Reading a nanobody interface with LSm3, one substitution at a time

The target is the U6 snRNA-associated Sm-like protein LSm3: MADEVEQPPSTNTVEEPLDLIRLSLDERIYVKMRNDRELRGRLHAYDQHLNMILGDVEETVTTVEIDEETYEELYKSTKRNIPMLFVRGDGVVLVAPPLRVG

The starting nanobody, numbered sequentially rather than by an antibody scheme: EVQLVESGGGLVQPGGSLRLSCAASGFIDRILAMAWYRQAPGKGRELVAGIMASGITHYADSVKGRFTISRDNAKNTLYLQMNSLRPEDTAVYYCAAAVDDGSDDYEFDHWGQGTLVTVSS

A model of the two together, with the target as the first chain:
């Protein structure tokens, strides 16, 4: 596998995942995982495979429940705080700056 | 099961050096990352330094250039070399690990008992 040294495009864009992650070191970052889990935390470390160590993490998990009487979809979110979390890069769908109250 | 035991804490003068060790035992092949935390009296725990199994390291700004995290895989031991110690470094230091349990992400939920470092004249 030749995946260990993949160079970024020569256009020097800042929208690529590794560019955003590099800029987010020691800052808060938003990470969406492939199972409707969202993570907001301080990026302590990362590697070229998007493996990351996050601190002071707020995890949000959104689930869909079906009301047995009406068959309506009900969306429910649960949040928890995780002091420190190792994130496997192969589970990451999206990285972004966290949403800010502005 | 992974077990972590810290050692090497003690009393040192400002400007001195100290090396902390964290011996890991049990299912150590499942360790994905290790870190040092510290907790000063009346304060919360703060990250000092971390190291991934890949060797990628991270340091809190307050310790960059003074502390070095390393791991000896043959001895399954994590080290924290602390140089140029200051009174502000006084804390209980904890070793922590993130252990692969088959999921996509892993909490640092394996902790040692801590070792006390006191920096005072």
């Amino acid at each position: 596998m030749a995946d260990e040294v993949e160079q970024p495009p020569s256009t020097n864009t800042v929208e690529e995942p590794l560019d955003l992650i590099r800029l987010s070191l020691d800052e808060r970052i938003y990470v969406k995982m492939r199972n409707d889990r969202e993570l907001r935390g301080r990026l302590h470390a990362y590697d070229q495979h998007l493996n990351m160590i996050l601190g002071d993490v707020e995890e949000t998990v959104t689930t869909v429940e079906i009301d047995e009487e009406t068959y309506e979809e009900l969306y429910k979110s649960t949040k928890r705080n995780i002091p420190m979390l190792f994130v496997r890069g192969d589970g990451v769908v999206l990285v972004a700056p966290p949403l800010r109250v502005g | 099961e992974v077990q972590l035991v810290e050692s090497g804490g003690g009393l040192v003068q400002p400007g001195g050096s100290l090396r902390l060790s964290c011996a890991a035992s049990g299912f150590i092949d499942r360790i994905l990352a290790m870190a040092w935390y510290r907790q000063a009296p009346g304060k919360g725990r703060e990250l000092v330094a971390g190291i991934m199994a890949s060797g990628i390291t991270h340091y809190a700004d307050s310790v960059k250039g003074r502390f070095t995290i390393s791991r000896d895989n043959a001895k399954n031991t994590l080290y924290l070399q602390m140089n140029s110690l200051r009174p502000e470094d006084t804390a209980v230091y904890y070793c922590a690990a993130a252990v692969d349990d088959g999921s996509d992400d892993y909490e640092f939920d394996h902790w040692g008992q801590g070792t006390l470092v006191t920096v005072s004249s």

All structures and effects described here come from computational prediction, and none rests on a binding measurement.

1. Problem: What does p.Ala33Leu, in the binder's CDR1, do to the starting design? Solution: It is predicted to be damaging, so the start remains the running best. Alanine and leucine both rest against target Phe86, and binder Asp104 gains a contact with target Arg34. The contacts do not explain the setback, though leucine may be too bulky here.

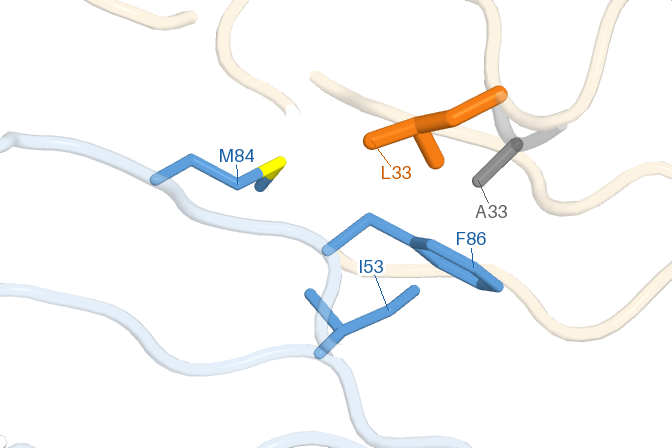
The p.Ala33Leu site, with the old side chain in gray, the new one in orange, and target Ile53, Met84 and Phe86 in blue. These views use one predicted model apiece and draw its polar contacts as dashes; the text follows the consensus of the predictions, so the two can differ.

2. Problem: How does removing a charge from CDR3 with p.Asp104Ser affect the binder? Solution: The substitution is predicted to be tolerated, and the running best stands. Aspartate shares a main-chain hydrogen bond with target Arg88 but lies near the similarly charged target Asp90, whereas serine only grazes target Arg37. Losing a bond and relieving a repulsion may roughly cancel.

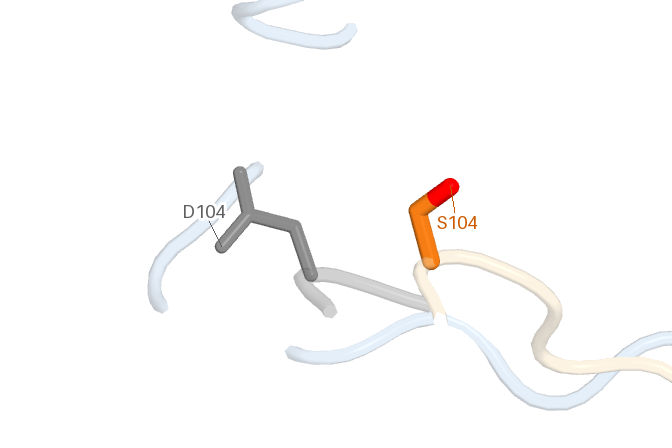
The p.Asp104Ser site, with the old binder overlaid on the new pose and no target residue near enough to draw.

3. Problem: What follows when p.Ile56Val shortens a side chain in the binder's CDR2? Solution: Predicted affinity is about the same, and the mutant is set aside. Isoleucine just brushes target Tyr46 and Asp47. Valine settles against that aspartate, which also gains a hydrogen bond from binder Ser54, but these additions seem to be worth little.

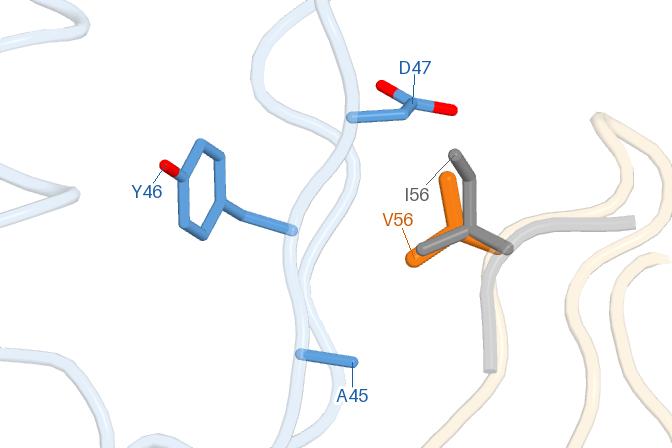
The p.Ile56Val substitution beside target Ala45, Tyr46 and Asp47.

4. Problem: How does the binder fare with a larger CDR3 ring, p.Tyr106Trp? Solution: This is expected to reduce affinity and is not kept. Tyrosine lies against target Phe86 and Arg88, and its backbone bonds to that of Phe86. The tryptophan mutant cannot be placed reliably, so its contacts are unknown and crowding is only a guess.

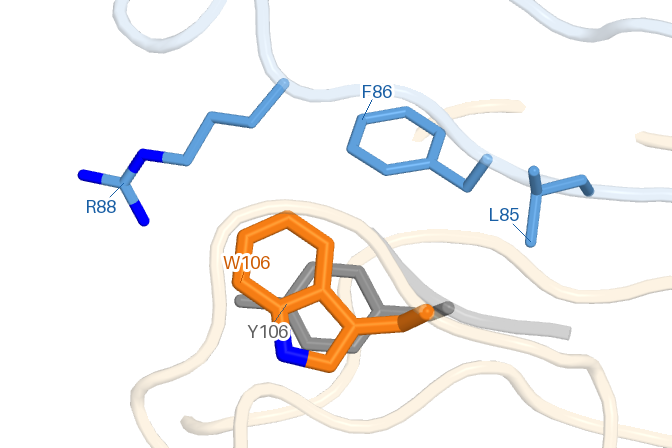
The p.Tyr106Trp substitution with target Leu85, Phe86 and Arg88.

5. Problem: What happens when p.Phe108Met swaps a ring for a flexible chain in the binder's CDR3? Solution: The swap is predicted to be damaging, and phenylalanine stays. The ring touches target Ile53 and Met84, while methionine reaches only Met84. Binder Ala33 and Ala98 gain contacts with target Ile53 and Phe86, respectively, but these apparently cannot replace a broad nonpolar face.

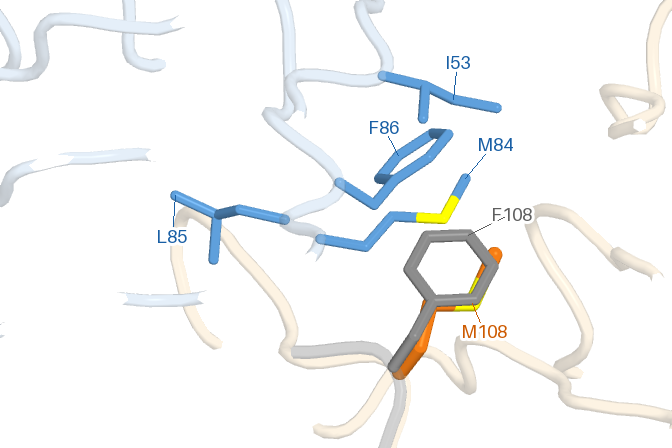
The p.Phe108Met substitution among target Ile53, Met84, Leu85 and Phe86.

6. Problem: What is the effect of p.Glu107Tyr, at the neighboring binder position? Solution: It is expected to reduce affinity, leaving the running best unchanged. Glutamate forms a salt bridge with target Arg80 and leans on target Ile82. No trustworthy pose emerges for the mutant, but a neutral tyrosine cannot supply that charge pairing, which is a plausible cost.

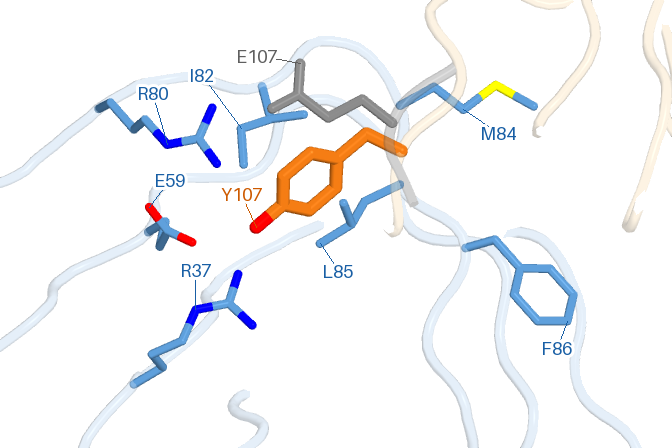
The p.Glu107Tyr mutant overlaid on the earlier design's pose, with target residues including Arg37, Arg80 and Ile82.

7. Problem: How does exchanging one ring for another in CDR2, p.His58Phe, change the binder? Solution: It is expected to enhance affinity greatly, and this mutant becomes the running best. Histidine contacts only target His44. Phenylalanine keeps that contact and adds target Ala45, Ile53 and Met84. These strand residues offer a nonpolar surface, which a hydrocarbon ring probably covers more favorably than the smaller, polar imidazole.

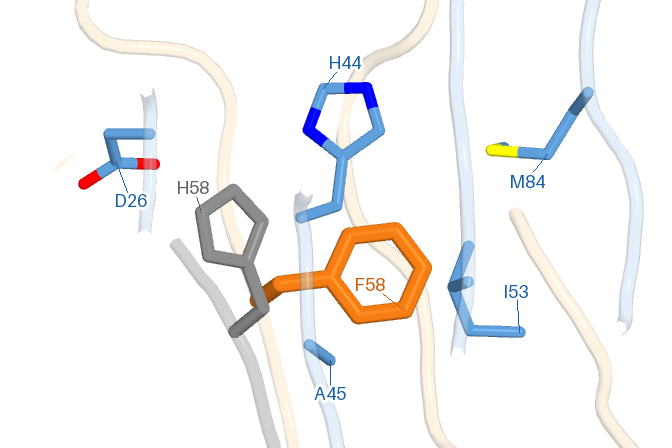
The p.His58Phe substitution with target Asp26, His44, Ala45, Ile53 and Met84.

8. Problem: With Phe58 in the binder, what does another CDR2 phenylalanine, p.Gly55Phe, do? Solution: It is predicted to be tolerated but is not carried forward. Neither glycine nor phenylalanine makes a lasting contact with the target. A hydrophobic ring presumably adds little when it has no surface to cover.

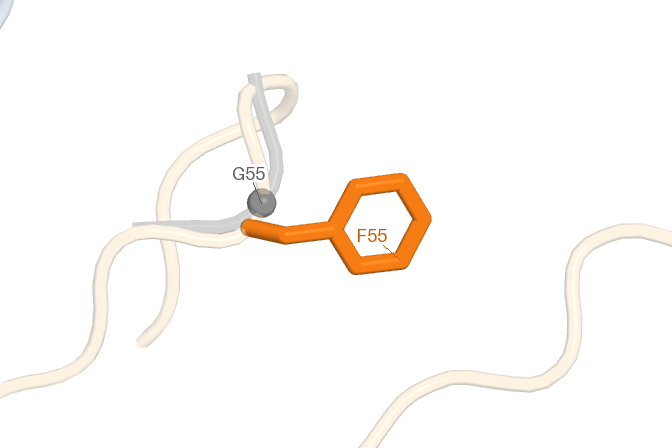
The p.Gly55Phe site, with no target residue close enough to be shown.

9. Problem: How does a branched side chain, introduced by p.Met52Ile, suit the binder's CDR2? Solution: The substitution is predicted to be damaging and is dropped. Methionine spans target Ala45, Tyr46, Asp47, Asn51, Ile53 and Phe86, of which isoleucine retains only Ala45 and Ile53. Binder Asp105 also ends up near the negative charge of target Glu59. Isoleucine is hydrophobic too, but it seems to lack the reach.

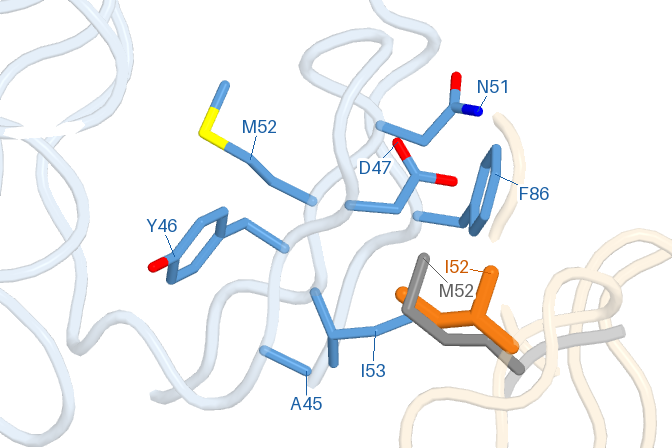
The p.Met52Ile substitution with target residues including Ala45, Tyr46, Asn51, Ile53 and Phe86.

10. Problem: What comes of cutting a binder CDR3 ring back to a methyl group with p.Tyr106Ala? Solution: The change is predicted to be advantageous and joins Phe58 in the running best. Alanine gives up tyrosine's packing against target Phe86 and Arg88 but preserves the main-chain hydrogen bond with Phe86. Lost contacts do not explain a gain; perhaps the backbone does the useful work, and a small side chain lets it settle more easily.

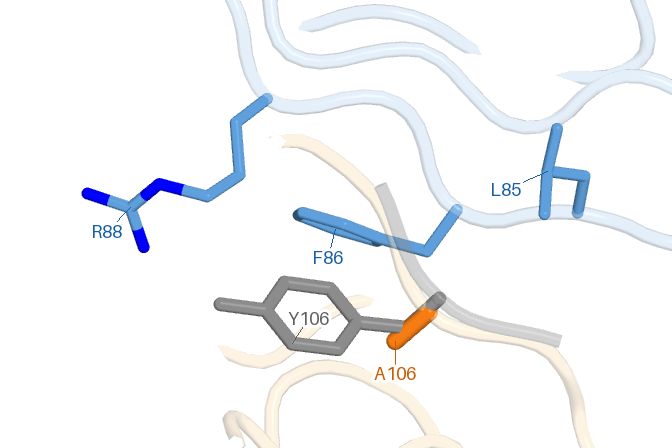
The p.Tyr106Ala substitution beside target Leu85, Phe86 and Arg88.

11. Problem: How does p.Ile56Val in CDR2 behave now that the binder carries Phe58 and Ala106? Solution: Again it is predicted to be tolerated, and isoleucine is retained. Both side chains now sit against target Asp47, which suggests that isoleucine's extra carbon matters little in either background.

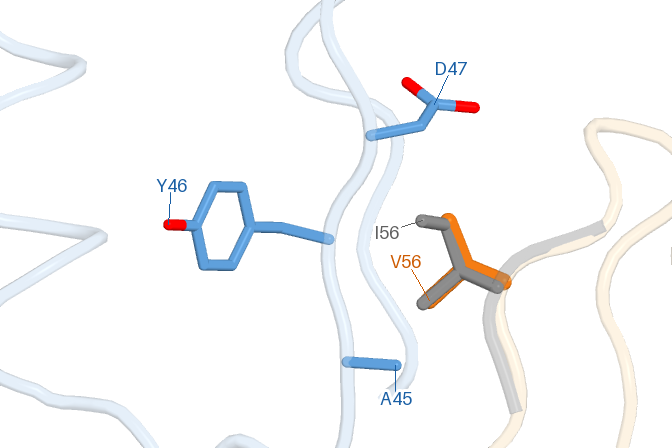
The p.Ile56Val substitution with target Ala45, Tyr46 and Asp47.

12. Problem: What happens when p.Phe108Glu places an acid in the binder's CDR3? Solution: The substitution is expected to reduce affinity and is discarded. Like methionine earlier, glutamate holds on to target Met84 but loses target Ile53. Both results suggest that the ring's span matters, and glutamate may pay a further price for bringing a charge to a nonpolar patch.

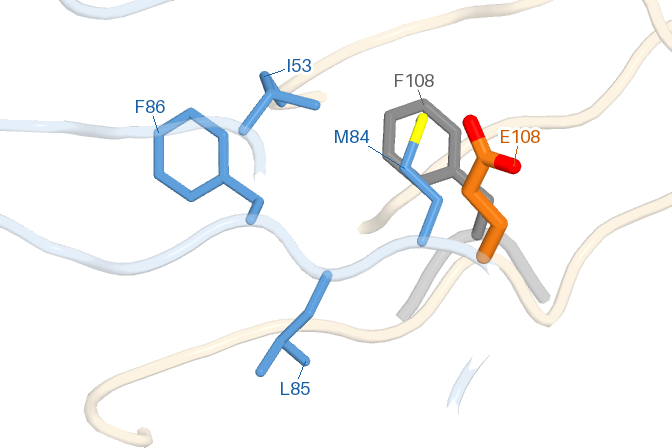
The p.Phe108Glu substitution among target Ile53, Met84, Leu85 and Phe86.

13. Problem: How does the binder respond to an aromatic side chain in CDR2 through p.Met52Phe? Solution: This is predicted to be damaging, so methionine remains. The ring keeps most of methionine's partners, losing target Asp47 and adding the target's own Met52. So similar a set of contacts does not account for the outcome, although a rigid ring may fit less comfortably than a chain that can bend.

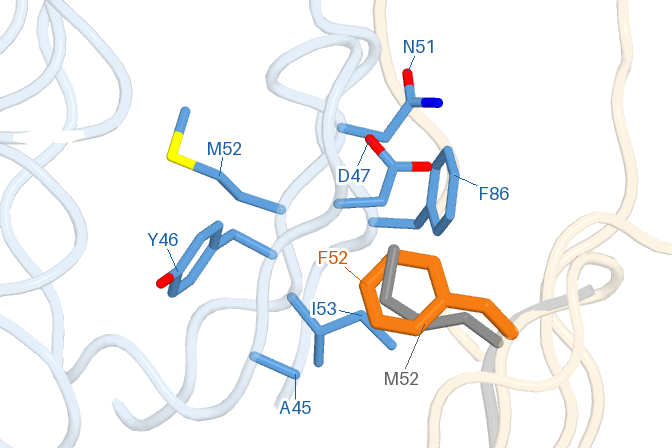
The p.Met52Phe substitution with target residues including Tyr46, Asp47, Met52, Ile53 and Phe86.

14. Problem: What if the ring at that binder position carries a hydroxyl, as in p.Met52Tyr? Solution: It is expected to reduce affinity relative to the running best, which stands. Tyrosine hydrogen-bonds to the target backbone at Ala45, Tyr46, Asn51 and Ile53 while covering much the same surface as methionine. Those bonds may not repay the cost of burying a polar group and fitting a ring. Taken together, the replacements here point to a preference for a long, flexible, unbranched chain.

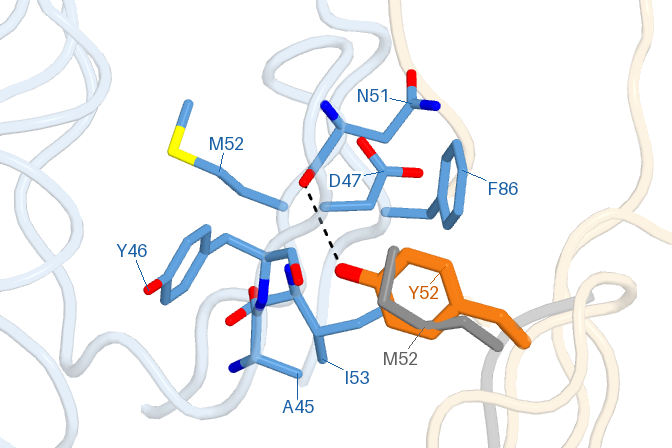
The p.Met52Tyr substitution with target residues including Ala45, Tyr46, Asn51 and Ile53.

15. Problem: What results from trading an acid for a ring in the binder's CDR3 with p.Asp105Phe? Solution: The trade is predicted to be tolerated, without displacing the running best. Aspartate forms a salt bridge with target Arg37 and touches target Leu85. Phenylalanine lies against both, and binder Asp104 gains a contact with target Met33. The added packing may make up for the lost charge pair.

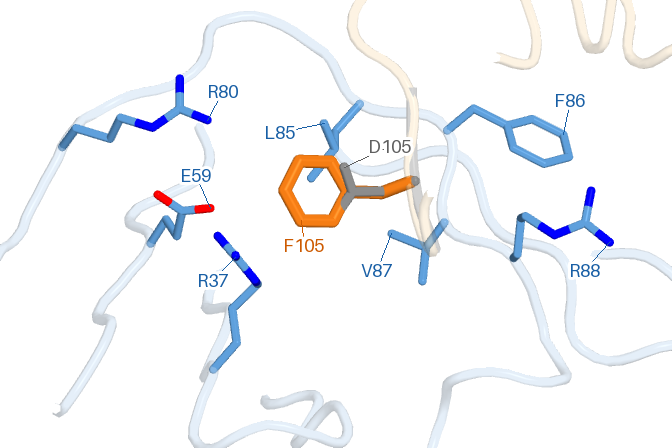
The p.Asp105Phe substitution with target residues including Arg37, Leu85 and Val87.

16. Problem: How does constraining the binder's CDR3 backbone with p.Ala106Pro turn out? Solution: It is predicted to be damaging, and alanine stays. Proline keeps a main-chain hydrogen bond with target Phe86 and, like tyrosine, presses on target Phe86 and Arg88. Nearby, binder Asp104 loses its backbone-to-backbone bond with target Arg88 and moves away from target Asp90 and Gly91. Binder Ser103 and Asp104 form other backbone bonds to that arginine, and binder Asp105 meets target Val87. Proline may force the loop into a less favorable shape.

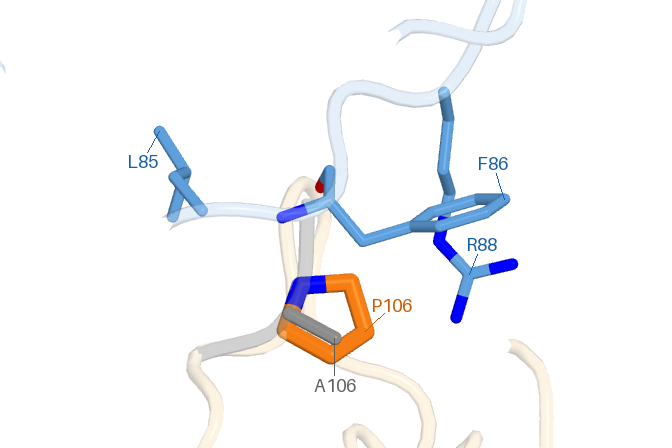
The p.Ala106Pro substitution beside target Leu85, Phe86 and Arg88.

17. Problem: What does removing a CDR3 side chain altogether, p.Asp105Gly, do to the binder? Solution: Affinity is expected to stay about level, and the substitution is not adopted. The salt bridge to target Arg37 disappears, leaving glycine in only faint contact with that residue and target Leu85, Phe86 and Val87. Binder Asp104 gains target Met33 but loses its salt bridge with target Arg34 and its contact with target Gly91. The contacts do not show why these losses cost so little, but with phenylalanine also tolerated, the charge at binder position 105 appears dispensable.

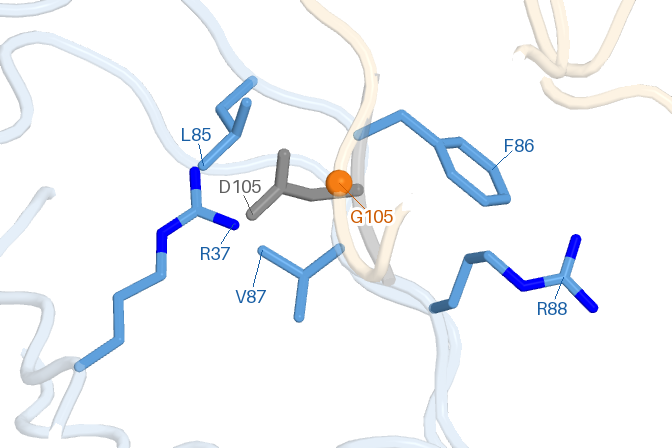
The p.Asp105Gly substitution with target Arg37, Leu85, Phe86, Val87 and Arg88.

The best design overall is mutant 10, which carries p.His58Phe and p.Tyr106Ala. Together they are predicted to be strongly advantageous over the start, and the interface is modelled with confidence.

Its sequence is: EVQLVESGGGLVQPGGSLRLSCAASGFIDRILAMAWYRQAPGKGRELVAGIMASGITFYADSVKGRFTISRDNAKNTLYLQMNSLRPEDTAVYYCAAAVDDGSDDAEFDHWGQGTLVTVSS

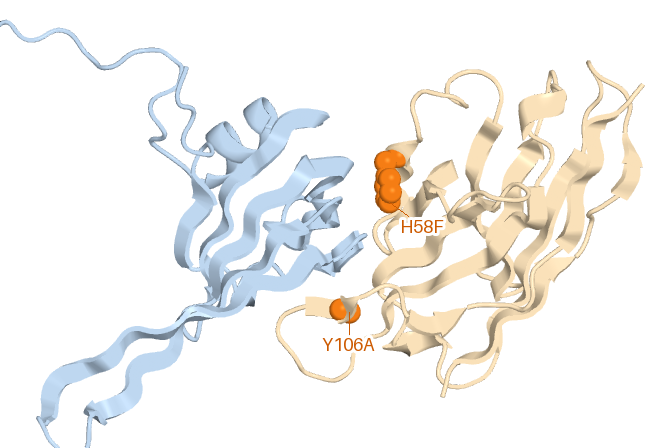
The whole final complex, with the target in pale blue, the binder in pale orange, and the substituted binder side chains Phe58 and Ala106 as orange spheres.

The predictions favor a binder that covers the nonpolar strand surface around target Ala45, Ile53, Met84 and Phe86. In CDR2, that means phenylalanine at position 58, the source of the largest gain, and flexible methionine at 52. In CDR3, they favor phenylalanine at 108, glutamate at 107 facing target Arg80, and a small alanine at 106 whose backbone pairs with target Phe86. Binder Leu32, Tyr37 and Leu47 also touch the nonpolar surface, though their importance is untested.

Binder positions 55, 56, 104 and 105 accept the substitutions tried, with no clear gain. The predictions argue against enlarging binder Ala33 to leucine, putting a branched or aromatic side chain at 52, placing a bulky ring or proline at 106, and giving up either the acid at 107 or the ring at 108.